User: How can a small helical protein grip a surface where greasy leucines and valines lie among long, charged and polar side chains? The target is a MarR family DNA-binding transcriptional regulator from Desulfobacterales, and the design is a 90-residue minibinder.

Target: MTTKNIQLKNFELFDNPAFPNRDAKGMIIHLMDLEIGAAIRRRFEAAGAAITPENFMVLGVLAAKNGTHQSQLARLTHKNRHNMTRIIASLEQKGYVQRRSDEGDKRRLLVFLTDAGRAVLEEYAPIVAEFSALLFNGLSEEELKVMQQAHLRILSNLGFKF

Starting binder: MSDEDKDLRAYGFLLELISEFAVANKPKLSAIAFDVALGEEDERQAALENITEEEILAIGEALRNQPGMTDEDEQQLIDFLRRKRREARQ

This is the structural model for those sequences.
Amino acid sequence: MTTKNIQLKNFELFDNPAFPNRDAKGMIIHLMDLEIGAAIRRRFEAAGAAITPENFMVLGVLAAKNGTHQSQLARLTHKNRHNMTRIIASLEQKGYVQRRSDEGDKRRLLVFLTDAGRAVLEEYAPIVAEFSALLFNGLSEEELKVMQQAHLRILSNLGFKF
Amino acid sequence: MSDEDKDLRAYGFLLELISEFAVANKPKLSAIAFDVALGEEDERQAALENITEEEILAIGEALRNQPGMTDEDEQQLIDFLRRKRREARQ
């Protein structure tokens, strides 16, 4: 109890009314997400990329599972339905994806990666691979395993369904 | 380790393998790993009902070939997939 407070006392941020709990771990995860997003965007911009990192992520999901429901793409990327519809429409207009009715449920759309979409993924995949290597530089395989398990537990605590 | 912890580890293993299978031009294994770990309920159910023993063993072997993975990790993933298959077929 008192020992916990002493361990945190050099971070006056935790005693700040604008930051009402003493849990720096949640704030660090949030800052890490913001910093990752900004950094990868700068790398795509510096490369003159025709797509955003957000677009790249959608194409990557389709490369892993071609024929993914648009609603599932929205869920996996934490986008609302309207935002995902606009992203998919833009990618379709560029020729990177195609939408088709799901034969099992014609009310739902499946999204497929085209050859052009795969080519764009391949063009920008090295930027993402180099960025990933930068992010995890200096972490051992054991640290990465423990980190992954912890992050999955946190997602599960928030109700994410695997 | 609790059963929930073991399940979360297995899901983590599958997540790591999705891109491995996609890069290795193994789209069926990529789709299985995707559907089990990230799929909607009906897709997950179908993937688990239909996964073969040969595919389970191939997924385990792919995990074992990843840096830092042990025989225990491989067996844990195999056992998880066999159990989920049994549950899906009941």

Model: It has to cover the nonpolar patches while offering partners to the polar groups it takes away from water. Every structure and effect on binding discussed here is computed, not measured. Each mutant is compared with the template, meaning the best design so far.

User: Binder Leu8, in helix 1, rests against the target's Leu152, Arg153 and Phe162. Does the Leu8→Tyr mutant hold on more tightly?

Model: Seemingly yes, by prediction, and it becomes the template. Tyr8 leaves Phe162 but lies across target Gln149, Leu152, Arg153 and Ser156, hydrogen-bonding to the serine. Binder Arg9 also gains a salt bridge to target Glu142. A broad ring with a polar tip probably suits this partly polar stretch of helix.

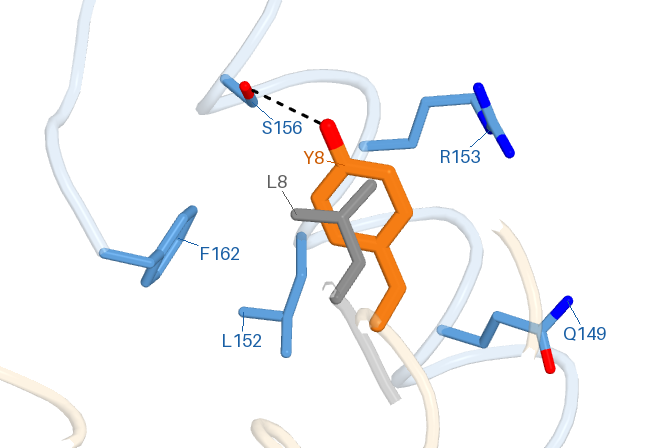
Leu8→Tyr beside Gln149, Leu152, Arg153, Ser156 and Phe162, with the old side chain gray, the new one orange and target residues blue. These views use one predicted model apiece and draw its polar contacts as dashes; the text goes by what most predictions agree on, which may be fewer bonds.

User: Val36, in binder helix 2, only grazes target Phe162. Would Val36→Thr lose grip?

Model: Yes, its predicted grip loosens. Threonine grazes the same residue, so the contacts offer no explanation. Its lower preference for helices might matter.

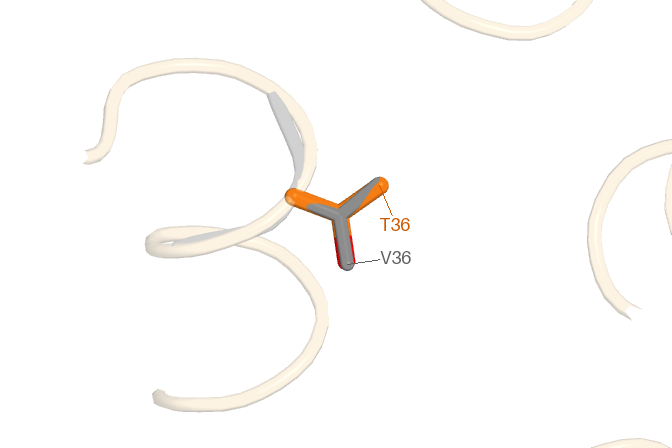
Val36→Thr, with no target residue near enough to draw.

User: Binder Phe13 leans on target Lys145, and Ala31 brushes target Ala64. I need something at least as good as the template. Does Phe13→Lys with Ala31→His clear that bar?

Model: No, it is predicted to fall far short. His31 reaches target Lys65, but Lys13 finds no lasting contact, and the salt bridges from binder Glu4 and Arg9 disappear. Putting a positive charge near Lys145 may hurt, although the two changes cannot be separated here.

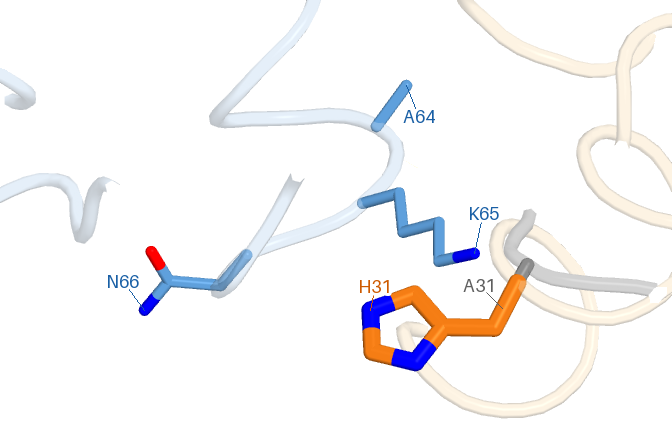
Ala31→His near target Ala64, Lys65 and Asn66.

User: Binder Arg9 pairs with target Glu142, lies along Lys145 and hydrogen-bonds to Gln149. Gly68, in a binder loop, bonds to Lys145 through its backbone. Would Arg9→Ala with Gly68→His bind better or worse?

Model: Far worse, in the prediction. Ala9 hardly reaches Gln149, and His68 rests on target Glu141 without the backbone bond. Either the lost polar links or the loss of glycine's flexibility could be responsible.

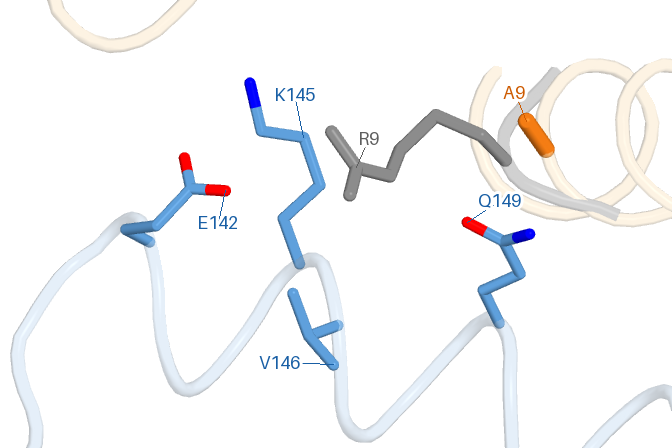
Arg9→Ala near target Glu142, Lys145, Val146 and Gln149.

User: Leu38, in binder helix 2, contacts target Leu76 and Phe160, with backbone hydrogen bonds to Gln72 and Arg75. Does Leu38→Phe hold on more tightly?

Model: Seemingly not; its modelled grip loosens. Phe38 keeps all those partners, so the cause is unclear. A rigid ring may fit this space less comfortably than leucine.

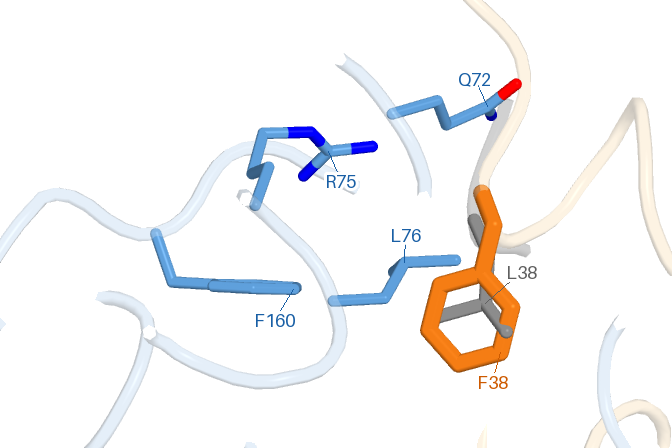
Leu38→Phe among target Gln72, Arg75, Leu76 and Phe160.

User: Binder Tyr11 and Arg44 both touch target Phe162, and Arg44 also hydrogen-bonds to its backbone. Would Tyr11→Leu with Arg44→Lys lose grip?

Model: No, its grip is predicted to tighten, and both changes join Tyr8 in the template. Leu11 touches target Leu152 as well as Phe162, while Lys44 keeps only the hydrogen bond. Binder Leu38 shifts from target Phe160 to Phe162. The nonpolar cluster may fit together better, but neither change can take the credit alone.

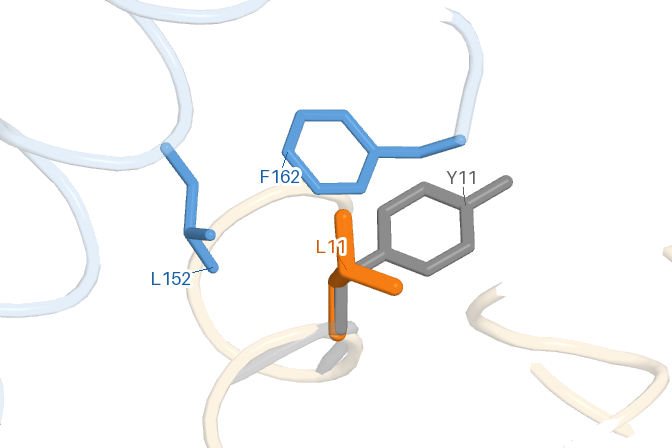
Tyr11→Leu beside target Leu152 and Phe162.

User: Binder Leu11 now sits against target Leu152 and Phe162, and Glu16 hydrogen-bonds to target Gln148. Does Leu11→Val with Glu16→Ser at least match the template?

Model: No, it is computed to fall short. Val11 keeps both neighbors, but Ser16 has no stable partner. Serine is probably too short to reach Gln148, and the smaller valine may also fill its space less well.

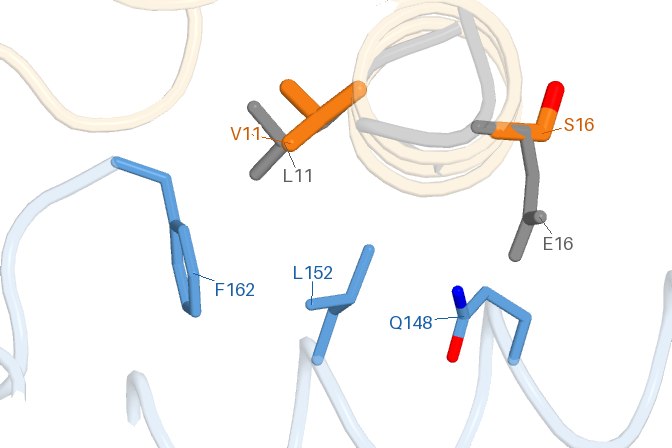
Leu11→Val and Glu16→Ser with target Gln148, Leu152 and Phe162.

User: Binder Leu38 touches target Leu76 and Phe162, its backbone still bonded to Gln72 and Arg75. Would Leu38→Arg bind better or worse?

Model: Worse, by prediction. Arg38 adds a hydrogen bond to the Leu76 backbone but gives up Gln72 and Phe162, and binder Glu40 switches from target Arg108 to Arg75. Since phenylalanine also loses here, the spot appears to prefer a nonpolar side chain of moderate size.

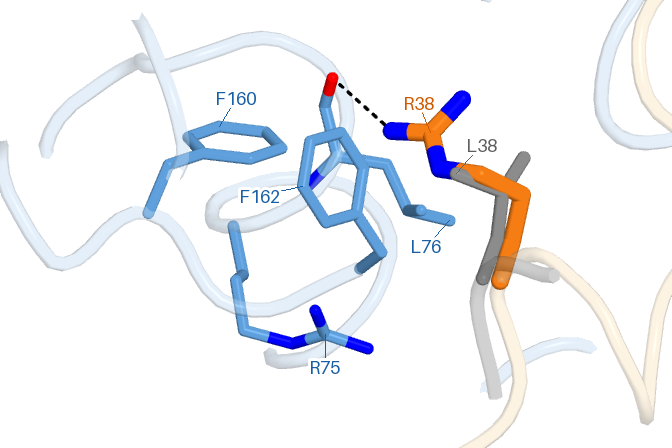
Leu38→Arg among target Arg75, Leu76, Phe160 and Phe162.

User: Binder Tyr8 spans target Gln149, Leu152, Arg153 and Ser156. Does the reversal, Tyr8→Leu, hold on more tightly in this template?

Model: Seemingly not; its predicted grip loosens greatly. Leu8 touches only Arg153, and the Ser156 hydrogen bond is gone. Binder Arg9 loses target Glu142, and binder Leu11 loses target Leu152, suggesting that tyrosine helps seat its neighbors along helix 1.

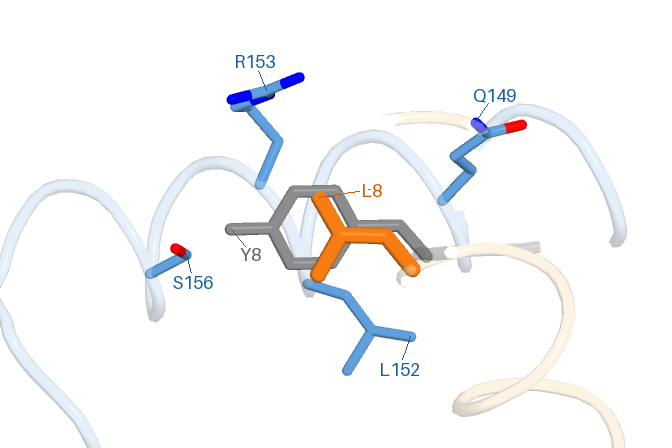
Tyr8→Leu against target Gln149, Leu152, Arg153 and Ser156.

User: Asp5, in binder helix 1, forms a salt bridge with target Arg153. Would Asp5→Asn lose grip?

Model: No, its computed grip stays about the same, and the template keeps Asp5. Asn5 hydrogen-bonds to the same arginine. A neutral polar partner seems sufficient, perhaps because binder Glu4 still supplies a negative charge.

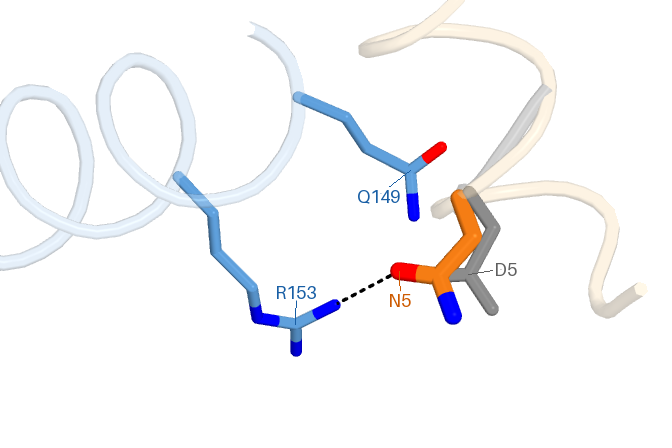
Asp5→Asn near target Gln149 and Arg153.

User: Binder Arg9 engages target Glu142, Lys145 and Gln149, while Glu43, in helix 3, pairs with target Lys65. Is Arg9→Met with Glu43→Pro at least as good as the template?

Model: No, it is predicted to fall far below it. The model cannot place this mutant reliably, so its contacts are unknown. Both changes remove a salt-bridging charge, and proline could also distort the helix.

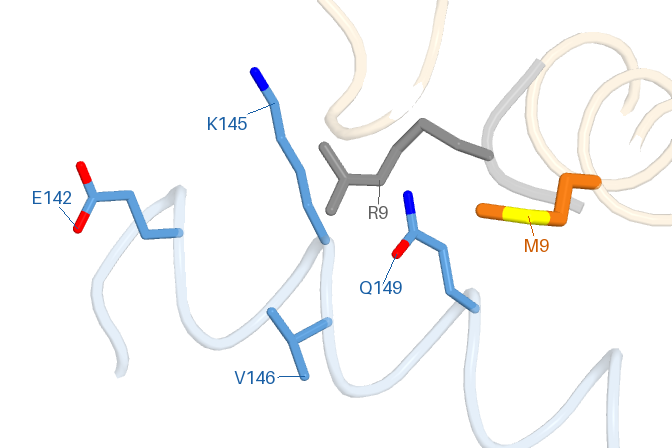
Arg9→Met near target Glu142, Lys145, Val146 and Gln149.

User: In binder helix 1, Phe13 covers target Lys145 and Leu15 meets target Leu152. Would Phe13→Asn with Leu15→Gln bind better or worse?

Model: Much worse, according to the model. Asn13 makes no consistent contact, and Gln15 trades Leu152 for a hydrogen bond to target Gln148. That bond probably cannot repay the lost nonpolar packing, though each change's share is unknown.

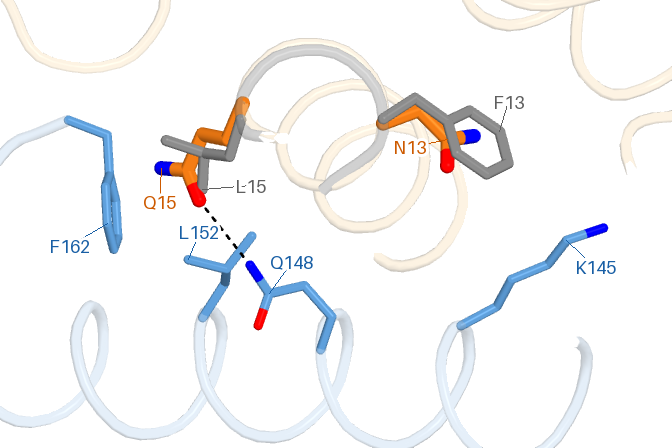
Leu15→Gln and Phe13→Asn with target Lys145, Gln148, Leu152 and Phe162.

User: Ala31, in binder helix 2, just brushes target Ala64. Does Ala31→Tyr hold on more tightly?

Model: Seemingly not; its predicted grip stays similar, so Ala31 remains. Tyr31 lies against target Ala64 and Lys65, while binder Arg9 loses its hydrogen bond to target Gln149. There appears to be room for a ring, which hints that Phe13→Lys was the costlier partner of Ala31→His.

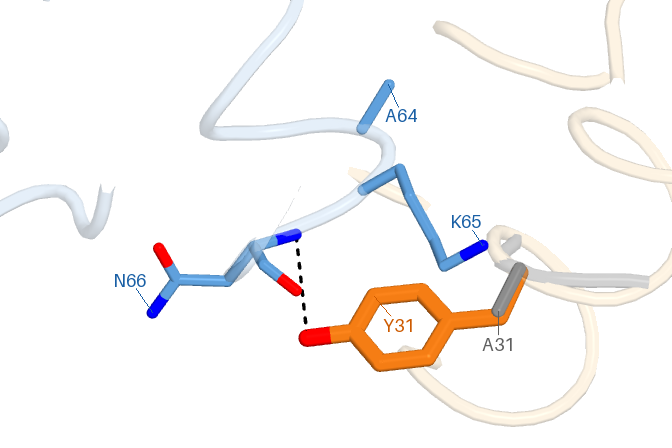
Ala31→Tyr near target Ala64, Lys65 and Asn66.

User: Glu40, in a binder loop, makes a salt bridge with target Arg108. Would Glu40→Lys lose grip?

Model: Yes, its predicted grip loosens sharply, and no trustworthy bound arrangement emerges. The likely cause is that reversing the charge turns attraction to Arg108 into repulsion.

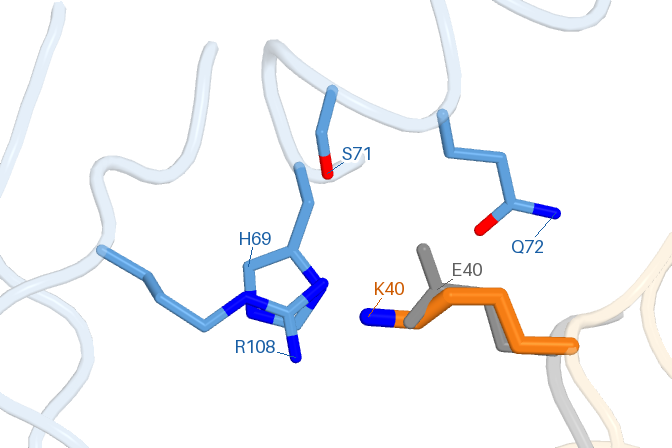
Glu40→Lys laid onto the template's pose, near target His69, Ser71, Gln72 and Arg108.

User: Binder Glu4 lies against target Arg153 and pairs with its charge, and Arg9 contacts target Glu142, Lys145 and Gln149. Does Glu4→Asp with Arg9→Ala meet the template's standard?

Model: No, the prediction puts it below. Asp4 only skims Arg153, and Ala9 only skims Gln149. Both side chains seem too short for the old interactions, and a new salt bridge from binder Asp42 to target Arg108 apparently does not compensate.

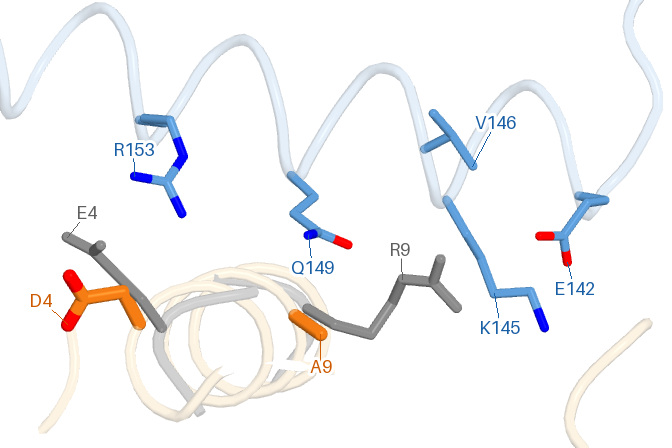
Arg9→Ala and Glu4→Asp with target Glu142, Lys145, Val146, Gln149 and Arg153.

User: Binder Arg9 touches target Lys145 alongside Glu142 and Gln149, and Met69, in a loop, also rests on that lysine. Would Arg9→Glu with Met69→Trp bind better or worse?

Model: Worse, as modelled. Glu9 forms a salt bridge with Lys145 but abandons Glu142 and Gln149. Trp69 finds no firm contact, and binder Gly68 loses its backbone bond to Lys145. The new charge pair may not offset these losses, and either change could be the main cause.

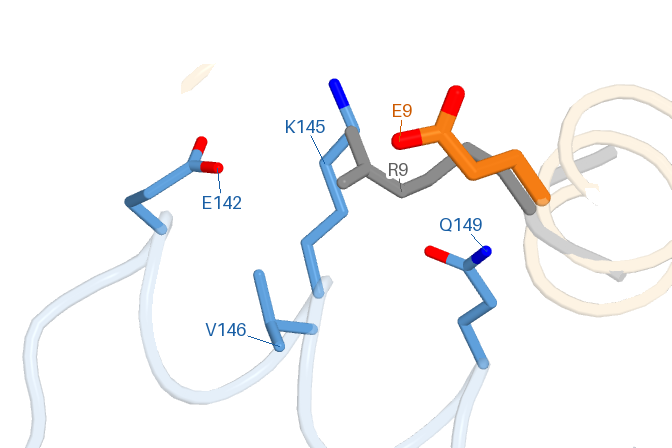
Arg9→Glu near target Glu142, Lys145, Val146 and Gln149.

User: Which design comes out best overall?

Model: The template carrying Leu8→Tyr, Tyr11→Leu and Arg44→Lys. It is predicted to bind far better than the starting design, with a confidently modelled interface.

Final binder: MSDEDKDYRALGFLLELISEFAVANKPKLSAIAFDVALGEEDEKQAALENITEEEILAIGEALRNQPGMTDEDEQQLIDFLRRKRREARQ

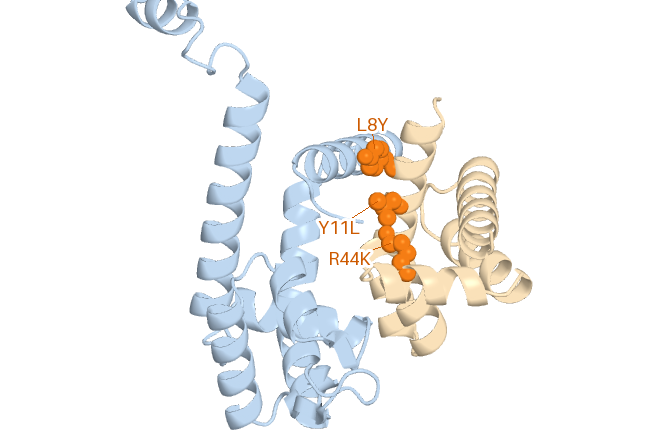
The final complex, with the target pale blue, the binder pale orange and side chains that differ from the start as orange spheres.

User: What does this target want from a binder?

Model: The predictions favor a binder helix 1 that follows the target helix from Glu142 to Ser156. The clearest preference is tyrosine over leucine at binder position 8, offering a broad ring and a hydrogen bond to target Ser156. Nonpolar Leu11 and Leu15 cover target Leu152, Phe13 covers Lys145, and the long polar Glu4, Arg9 and Glu16 reach target Arg153, Glu142 and Gln148, respectively. Evidence for these six comes from paired changes, so their individual importance is less certain.

Elsewhere, the predictions favor leucine at binder position 38 against target Leu76 and Phe162, valine over threonine at 36, and a negative charge at 40 facing target Arg108. Binder Phe34, Asp35 and Glu43 surround target Lys65, and Lys44 bonds to the backbone of target Phe162, though none is tested alone. Position 5 tolerates asparagine and position 31 tyrosine, without gain.

The predictions argue against a positive charge at 40, a ring or arginine at 38, and combinations that shorten the long polar side chains or make the nonpolar contacts of helix 1 polar.